Designing a minibinder for an elongation factor G-binding protein

The target is the elongation factor G-binding protein C-terminal treble-clef zinc-finger domain-containing protein from Micrococcales: MHPLTSDDIRASFINASKREAALAASAARLDGVAWERLDIFGWTDPKNPLVTSVVIPVDDVPVGILLRTSTTKPKKTMCALCEDIIAVDNVRLFAARLAGAPGRQGNTVGTLLHTDLSCSAHVRRAPNTMEGKADPEGFIARRIGVLHSNAERFARRVMGE

The starting binder has 80 residues: RDERFARRLLSDPRFRERFFRRDPLAFFDILERFIESTPKSSPEAKRARRIFDEEWSRLQGAFWFEFDPGSGRFTFFHFQ

Predicted starting complex, target first:
């Protein structure tokens, strides 16, 4: 994805107040980010660990989404964005208010996500199946495509589409 | 206190469904805290674990869900 500044992140939020967007942007760690290897950019606020943010490109426009989670222990199950299960317990239930008036009225979207939002790294891992090993570049390209499609659909739904 | 809500989630299936739909984050959090604070051998802890696992399994079968508090509508969505 294209590199983001703190101001880009702050302005990108669609489901957060100005105060929430400023706090989320200030919590983002931008030093050393390998933007060319990211399909999404996610972080958790170390001062408020139940609040997570993700920036998803939609038609090359960054869309920032504020997520909430709970203290429920992470599980080993499939992440909805990358459609992958990893070997460690790191999936939680997350919820986002919809953008605008529906979100202010309490309309929400919820799903199961990797708590570290490391989907871009997971989809780029070398395949370990017979089918994947026969064409590893094609396998990785399809997994990246799944991540892009699911992330865009999620962002568009929070936007109200 | 969460304990009162947990006990009602165990005993009242209609309240349980309404609460889950309204605040699934709190639903699982309340049940888990009750399970962790209750002896594992107790019938209440076993029942709470069963309820937790059943509802969590429903989430695993969907890619996301939506809640509209105005209509009370709760919808599961499957990606292709």
């Amino acid at each position: 994805m294209h590199p983001l500044t703190s101001d880009d992140i702050r302005a990108s939020f669609i489901n957060a107040s100005k105060r929430e967007a400023a706090l989320a942007a200030s919590a983002a760690r931008l030093d050393g980010v390998a933007w060319e290897r990211l399909d999404i950019f996610g972080w958790t606020d170390p001062k408020n660990p139940l609040v997570t943010s993700v920036v998803i490109p939609v038609d090359d426009v960054p869309v920032g989404i504020l997520l909430r989670t709970s203290t429920t222990k992470p599980k080993k199950t499939m992440c909805a964005l990358c459609e992958d299960i990893i070997a460690v317990d790191n999936v939680r239930l997350f919820a986002a208010r919809l953008a605008g008036a529906p979100g202010r009225q309490g309309n929400t979207v919820g799903t199961l996500l990797h708590t570290d939002l490391s989907c871009s790294a997971h989809v780029r891992r070398a395949p370990n199946t017979m089918e994947g090993k026969a064409d590893p570049e094609g396998f990785i390209a399809r997994r990246i495509g799944v991540l892009h499609s699911n992330a865009e659909r999620f962002a568009r739904r929070v936007m109200g589409e | 206190r969460d304990e009162r809500f947990a006990r009602r989630l165990l005993s009242d299936p209609r309240f349980r469904e309404r609460f889950f739909r309204r605040d699934p984050l709190a639903f699982f959090d309340i049940l888990e805290r009750f399970i962790e604070s209750t002896p594992k051998s107790s019938p209440e802890a076993k029942r709470a674990r069963r309820i937790f696992d059943e509802e969590w399994s429903r989430l695993q079968g969907a890619f996301w869900f939506e809640f509209d508090p105005g209509s009370g509508r709760f919808t599961f969505f499957h990606f292709q």

The binder's third and fourth helices lie against the target's Thr69–Thr77 loop and its strand residues Leu93 and Leu112. The binder's first strand pairs with the target strand around Thr108 and Gly110, and reaches a target helix bearing Arg153, Phe154 and Arg157. All structures and outcomes here are computed, not measured.

Design 1 changes Phe63 to Pro. This strand residue packs against target Ala80, and its backbone hydrogen-bonds to Thr111. What is the expected effect on binding?

Result: Binding is expected to diminish greatly. The hydrogen bond survives, but the packing goes. Proline's constrained backbone probably suits this strand poorly.

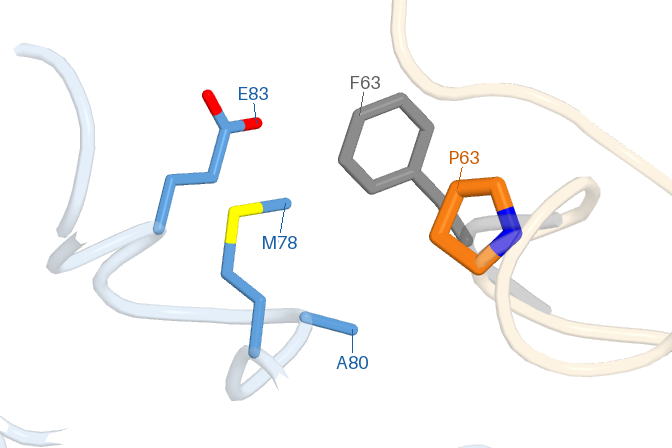
Phe63 to Pro near target Met78, Ala80 and Glu83, with the old side chain gray, the new one orange and target residues blue. These views use one predicted model apiece and draw its polar contacts as dashes; the text follows the consensus of the predictions, so the two can differ.

Design 2 changes Phe65 to Ile and Glu66 to Ile. In the parent, meaning the best design so far, these strand residues respectively touch target Leu93 and Gly110 and form a salt bridge with target Arg157. Is complex formation favoured or disfavoured?

Result: Disfavoured, by prediction. Ile65 retains only its backbone bond to target Gly110, while Ile66 touches target Val109 and Arg157 without pairing charges. Losing either the ring or the salt bridge could be responsible.

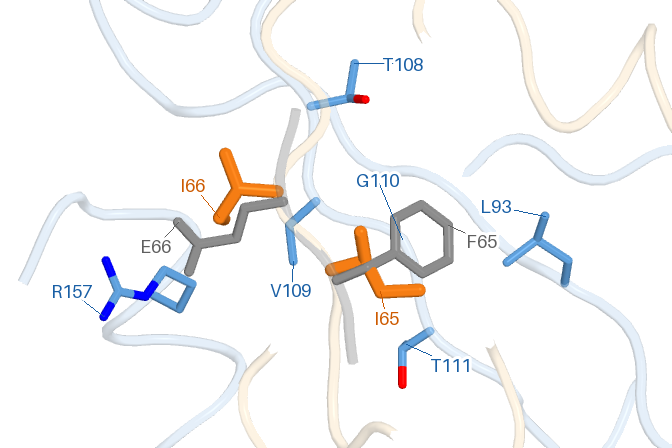
Phe65 to Ile and Glu66 to Ile, with target Leu93, Val109, Gly110 and Arg157.

Design 3 changes Arg50 to Glu and Pro69 to Ala. Helical Arg50 has no lasting target contact, while loop residue Pro69 rests on target Gly106 and Asn107. Gain, loss or no change?

Result: A predicted gain, and this becomes the parent. Ala69 still touches target Gly106 and adds a backbone hydrogen bond to Asn107, though binder Asp68 loses its packing there. A more flexible loop may help, but so may the altered charge.

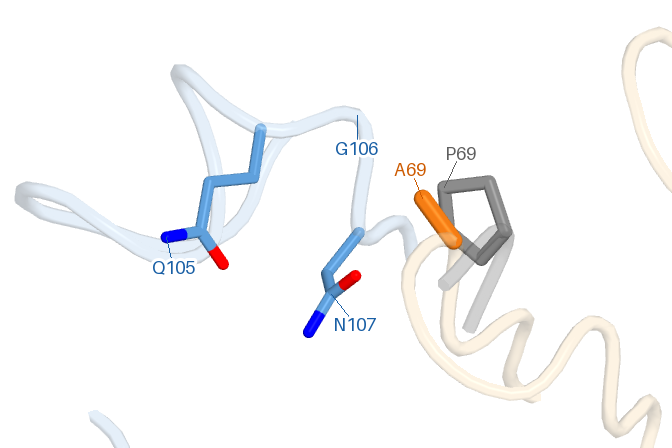
Pro69 to Ala, with target Gln105, Gly106 and Asn107.

Design 4 changes Leu25 to Met. This third-helix leucine nestles among target Arg68, Thr69, Ser70, Leu93 and Ala95. Might the variant bind more poorly?

Result: Yes, much poorer binding is expected. Methionine loses target Arg68 and Ala95, and binder Trp56 and Trp64 also lose some packing. Branched leucine seems to fill this hollow better.

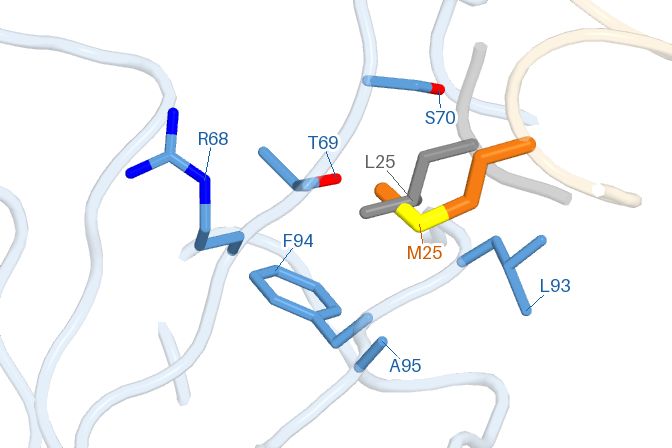
Leu25 to Met, with target Arg68, Thr69, Ser70, Leu93 and Ala95.

Design 5 changes Leu25 to Ser, Phe52 to Tyr, Asp68 to Leu and Ala69 to Ser. Leu25 fills its hollow, fourth-helix Phe52 lies against target Thr72 and Lys75, and the other two sit by target Asn107. How should binding respond?

Result: It is expected to weaken sharply. The binder shifts, Ser25 only grazes target Arg68, and the other new residues make no stable contact. Serine is probably too small for the hollow, though its effect is not isolated.

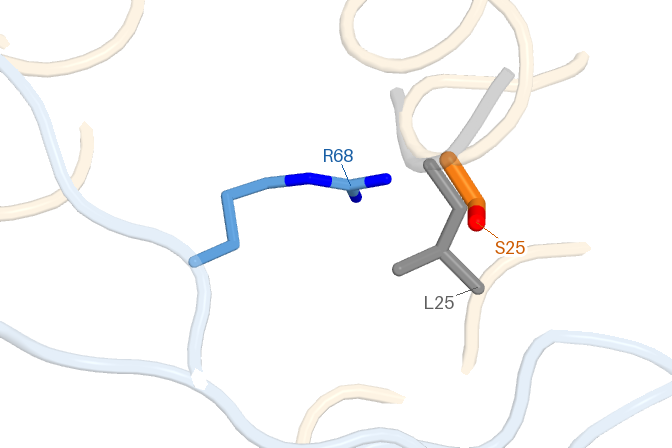
Leu25 to Ser near target Arg68, with the old binder laid onto the new pose.

Design 6 changes Phe65 to Tyr. The phenylalanine meets target Leu93 and Gly110 and pairs backbones with the latter. Does this substitution favour or disfavour the complex?

Result: The complex is predicted to be favoured, making this the parent. Tyr65 keeps those contacts and adds target Val109. Binder Gln80 reaches target Arg153, and binder Arg49 no longer sits near the like charge of target Lys75. Keeping a ring while subtly adjusting the fit may explain the gain.

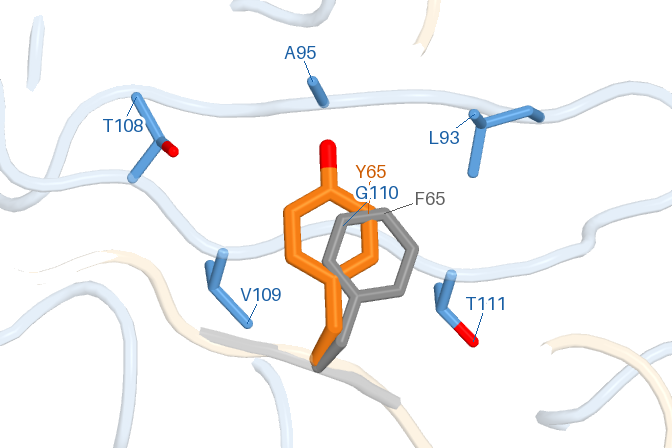
Phe65 to Tyr, with target Leu93, Val109 and Gly110.

Design 7 changes Trp56 to Met, Phe63 to Trp, Trp64 to Tyr and Tyr65 to Gln. Helical Trp56 touches target Lys75 and Leu112, while the three strand residues cover a target patch including Ala80, Leu93, Val109, Arg153 and Phe154. Is this a gain, a loss or neither?

Result: A large predicted loss. The binder cannot be placed reliably, so its new contacts are unknown. Reshaping so much aromatic surface plausibly spoils the fit.

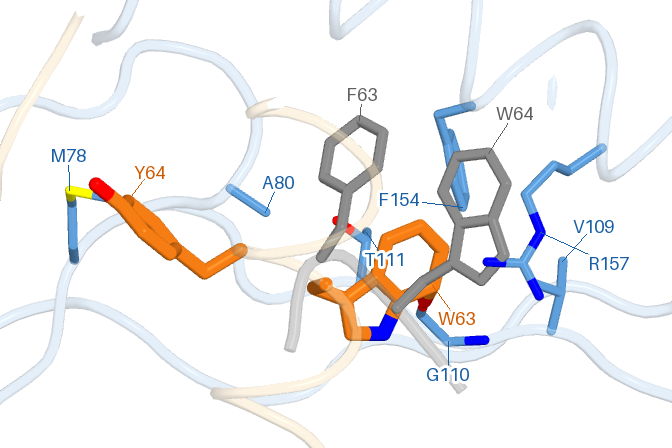
Phe63 to Trp and Trp64 to Tyr, with target Ala80, Val109, Phe154 and Arg157.

Design 8 changes Phe52 to Leu, replacing the ring that rests on target Thr72 and Lys75. Should we expect poorer binding?

Result: Yes, far poorer binding is predicted. Leu52 makes no steady contact, and binder Glu32 and Glu36 both release target Lys73. The phenyl ring may seat this loop for the surrounding polar contacts.

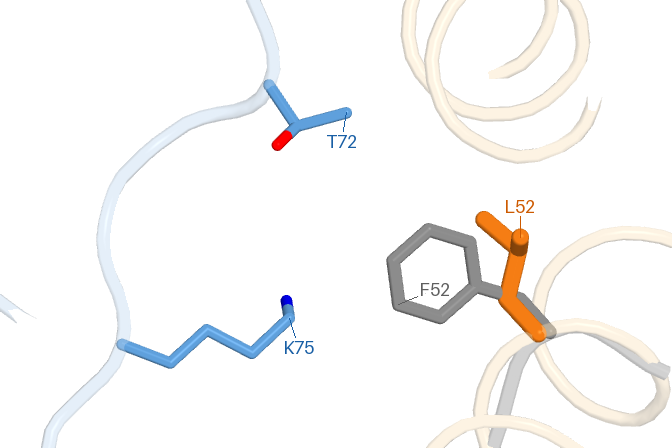
Phe52 to Leu, with target Thr72 and Lys75.

Design 9 changes Glu32 to Asp, Leu59 to Ala, Tyr65 to Phe and Ala69 to Pro. From the helices, Glu32 touches target Thr72 and Lys73, and Leu59 touches target Leu93 and Leu112. The other substitutions restore starting residues. What effect is expected?

Result: Binding is expected to fall steeply. Asp32 keeps a hydrogen bond to the target Lys73 backbone but loses its packing there, and Ala59 merely brushes target Leu112. Positions 65 and 69 resume their starting contacts. Both the shortening and the reversions may contribute.

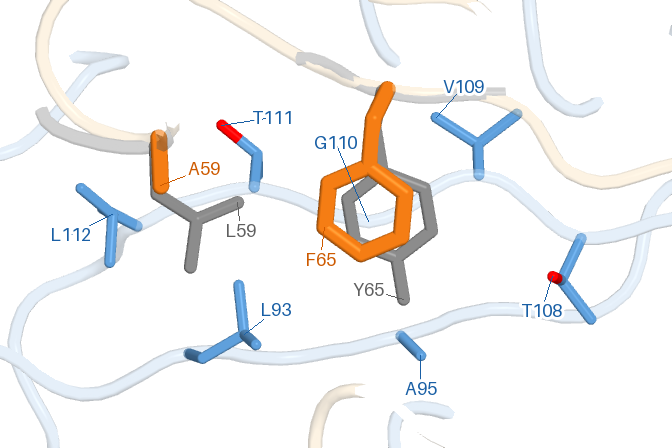
Tyr65 to Phe and Leu59 to Ala, with target Leu93, Val109, Gly110 and Leu112.

Design 10 changes Asp29 to Glu, Ala62 to Ile, Phe63 to Arg and Phe67 to Tyr. Helical Asp29 engages target Ser70 through Thr72, and loop residue Ala62 has no steady partner. Phe63 now touches target Ala80, Asn150 and Arg153, while Phe67 pairs backbones with target Thr108. Is association favoured or disfavoured?

Result: Favoured in the prediction, so all four substitutions enter the parent. Glu29 adds a hydrogen bond to the target Thr71 backbone, and Arg63 bonds to target Asn150. Ile62 makes only glancing contact, and Tyr67 keeps the pairing. The new bonds may outweigh placing Arg63 near positive target Arg153 and losing Tyr65's packing against target Leu93 and Val109, but no single substitution can be credited.

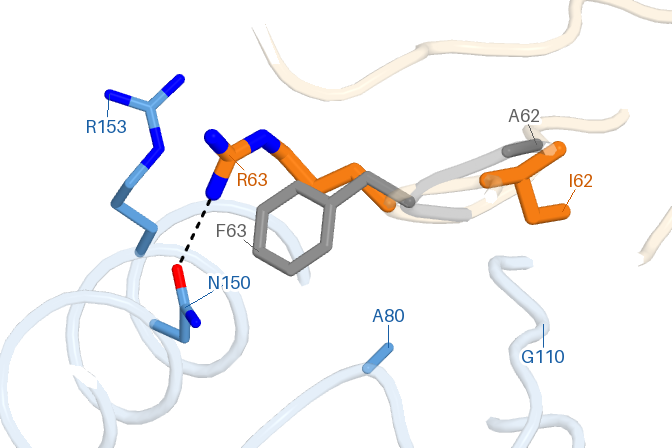
Phe63 to Arg and Ala62 to Ile, with target Ala80, Gly110, Asn150 and Arg153.

Design 11 changes Leu59 to Asn and Glu66 to Lys. Leu59 covers target Leu93 and Leu112, and Glu66 pairs with target Arg157. Does binding gain, lose or stay level?

Result: A large loss is predicted, with no dependable model of the complex. A polar group against leucines and a positive charge beside arginine are both plausible causes.

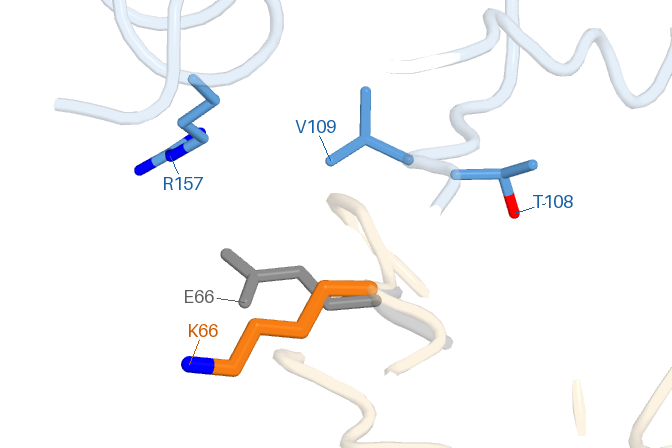
Glu66 to Lys, with target Thr108, Val109 and Arg157.

Design 12 changes Phe28 to Tyr and Glu32 to Thr in the third helix. Phe28 touches target Leu93, and Glu32 reaches past target Thr72 to the Lys73 backbone. Might this variant bind less well?

Result: Yes, much weaker binding is expected. Tyr28 keeps its contact, but Thr32 bonds to target Thr72 and misses Lys73. Binder Leu25 and Glu29 also lose target Ser70. Threonine may be too short, although the tyrosine could share the blame.

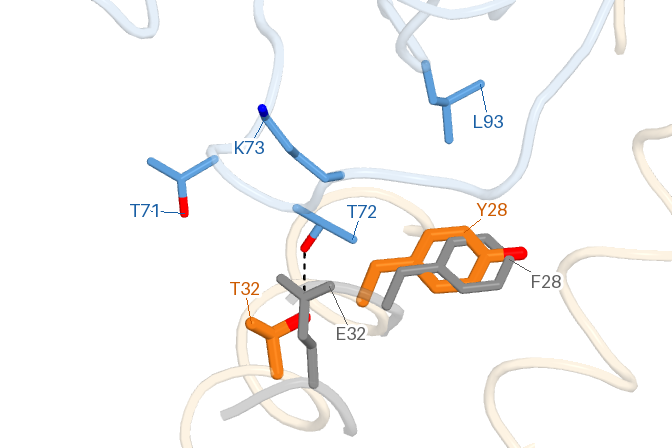
Glu32 to Thr and Phe28 to Tyr, with target Thr72, Lys73 and Leu93.

Design 13 changes Phe28 to Leu, Glu32 to Ile, Arg33 to Leu and Asp68 to Glu. The first two hold the contacts just described, while Arg33 and Asp68 skim target Thr71 and Asn107 respectively. What should happen to binding?

Result: It is expected to diminish greatly. Leu28 scarcely reaches target Leu93, Ile32 loses target Lys73, and the other two offer little contact. These losses apparently outweigh a new salt bridge from binder Asp53 to target Lys75.

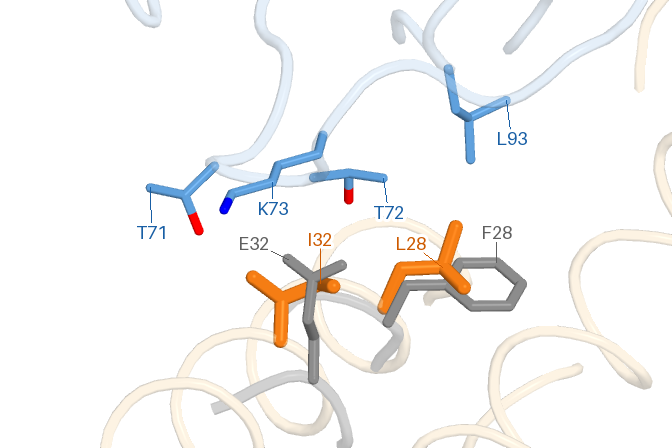
Glu32 to Ile and Phe28 to Leu, with target Thr72, Lys73 and Leu93.

Design 14 changes Ala26 to Glu, at a third-helix position without lasting target contact. Is complex formation favoured or disfavoured?

Result: Neither; predicted formation is about the same, and the parent stays. Glutamate also finds no partner, which probably explains the tolerance.

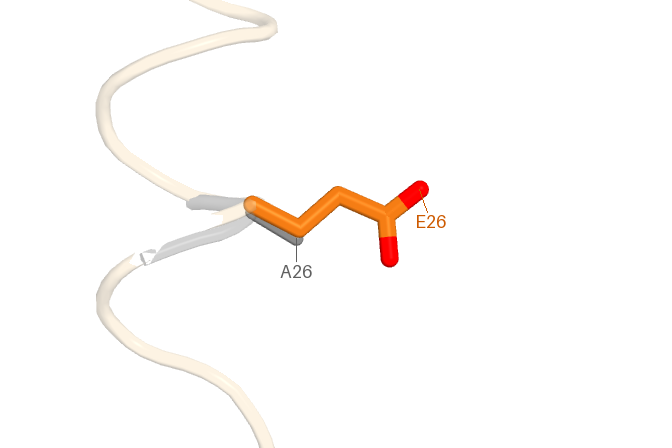
Ala26 to Glu, with no target residue close enough to draw.

Design 15 changes Glu36 to Leu and Arg49 to Gln, both in helices. Glu36 forms a salt bridge with target Lys73, while Arg49 lies near the like charge of target Lys75. Gain, loss or no change?

Result: Essentially no predicted change, so the parent stays. Neither new residue engages the target, and binder Glu32 loses its packing against target Lys73. Lost attraction and relieved repulsion may cancel, or both may be minor.

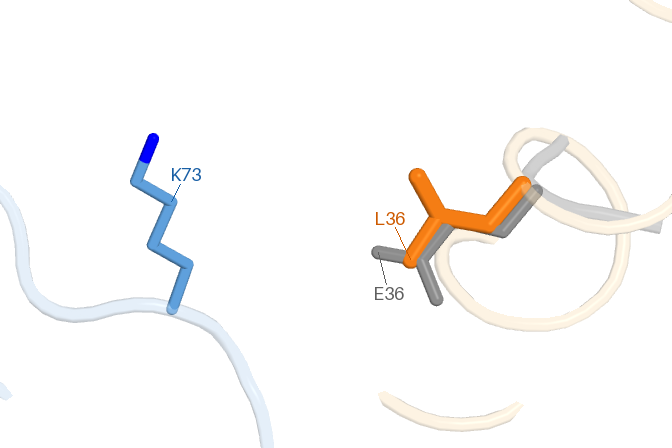
Glu36 to Leu, with target Lys73.

The best overall is design 10, predicted to bind far better than the start, with a confidently modelled interface. It carries Glu29, Glu50, Ile62, Arg63, Tyr65, Tyr67 and Ala69: RDERFARRLLSDPRFRERFFRRDPLAFFEILERFIESTPKSSPEAKRAREIFDEEWSRLQGIRWYEYDAGSGRFTFFHFQ

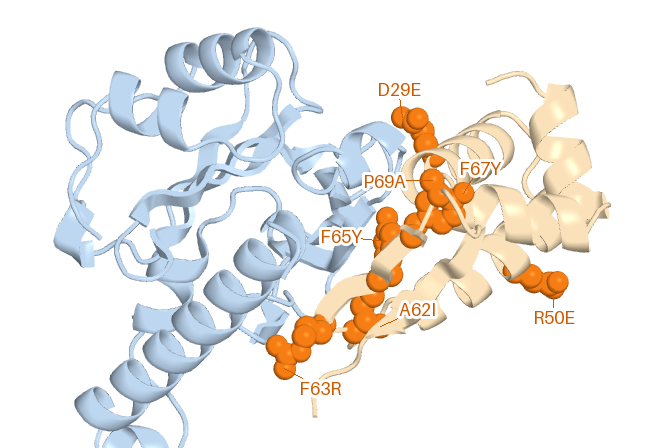
The final complex, with the target pale blue, the binder pale orange and side chains that differ from the start as orange spheres.

The predictions favour a binder with a well-fitted hydrophobic helical face. The clearest cases are leucine at 25, beside target Leu93 and Ala95, and phenylalanine at 52, against target Thr72 and Lys75. Combined substitutions also support keeping binder Phe28, Trp56 and Leu59 over the target's leucines, and glutamates at 29 and 32 to reach the target loop's backbone.

Along the binder strand, they favour backbone pairing with target Thr108 and Gly110, tryptophan at 64, tyrosine at 65 and glutamate at 66 facing target Arg157. Arginine is accommodated at binder position 63 and alanine at 69, while 26, 36 and 49 appear tolerant. The predictions argue against proline at 63, shorter side chains at 32 or 52, small or polar residues at 25 or 59, and a positive charge at 66.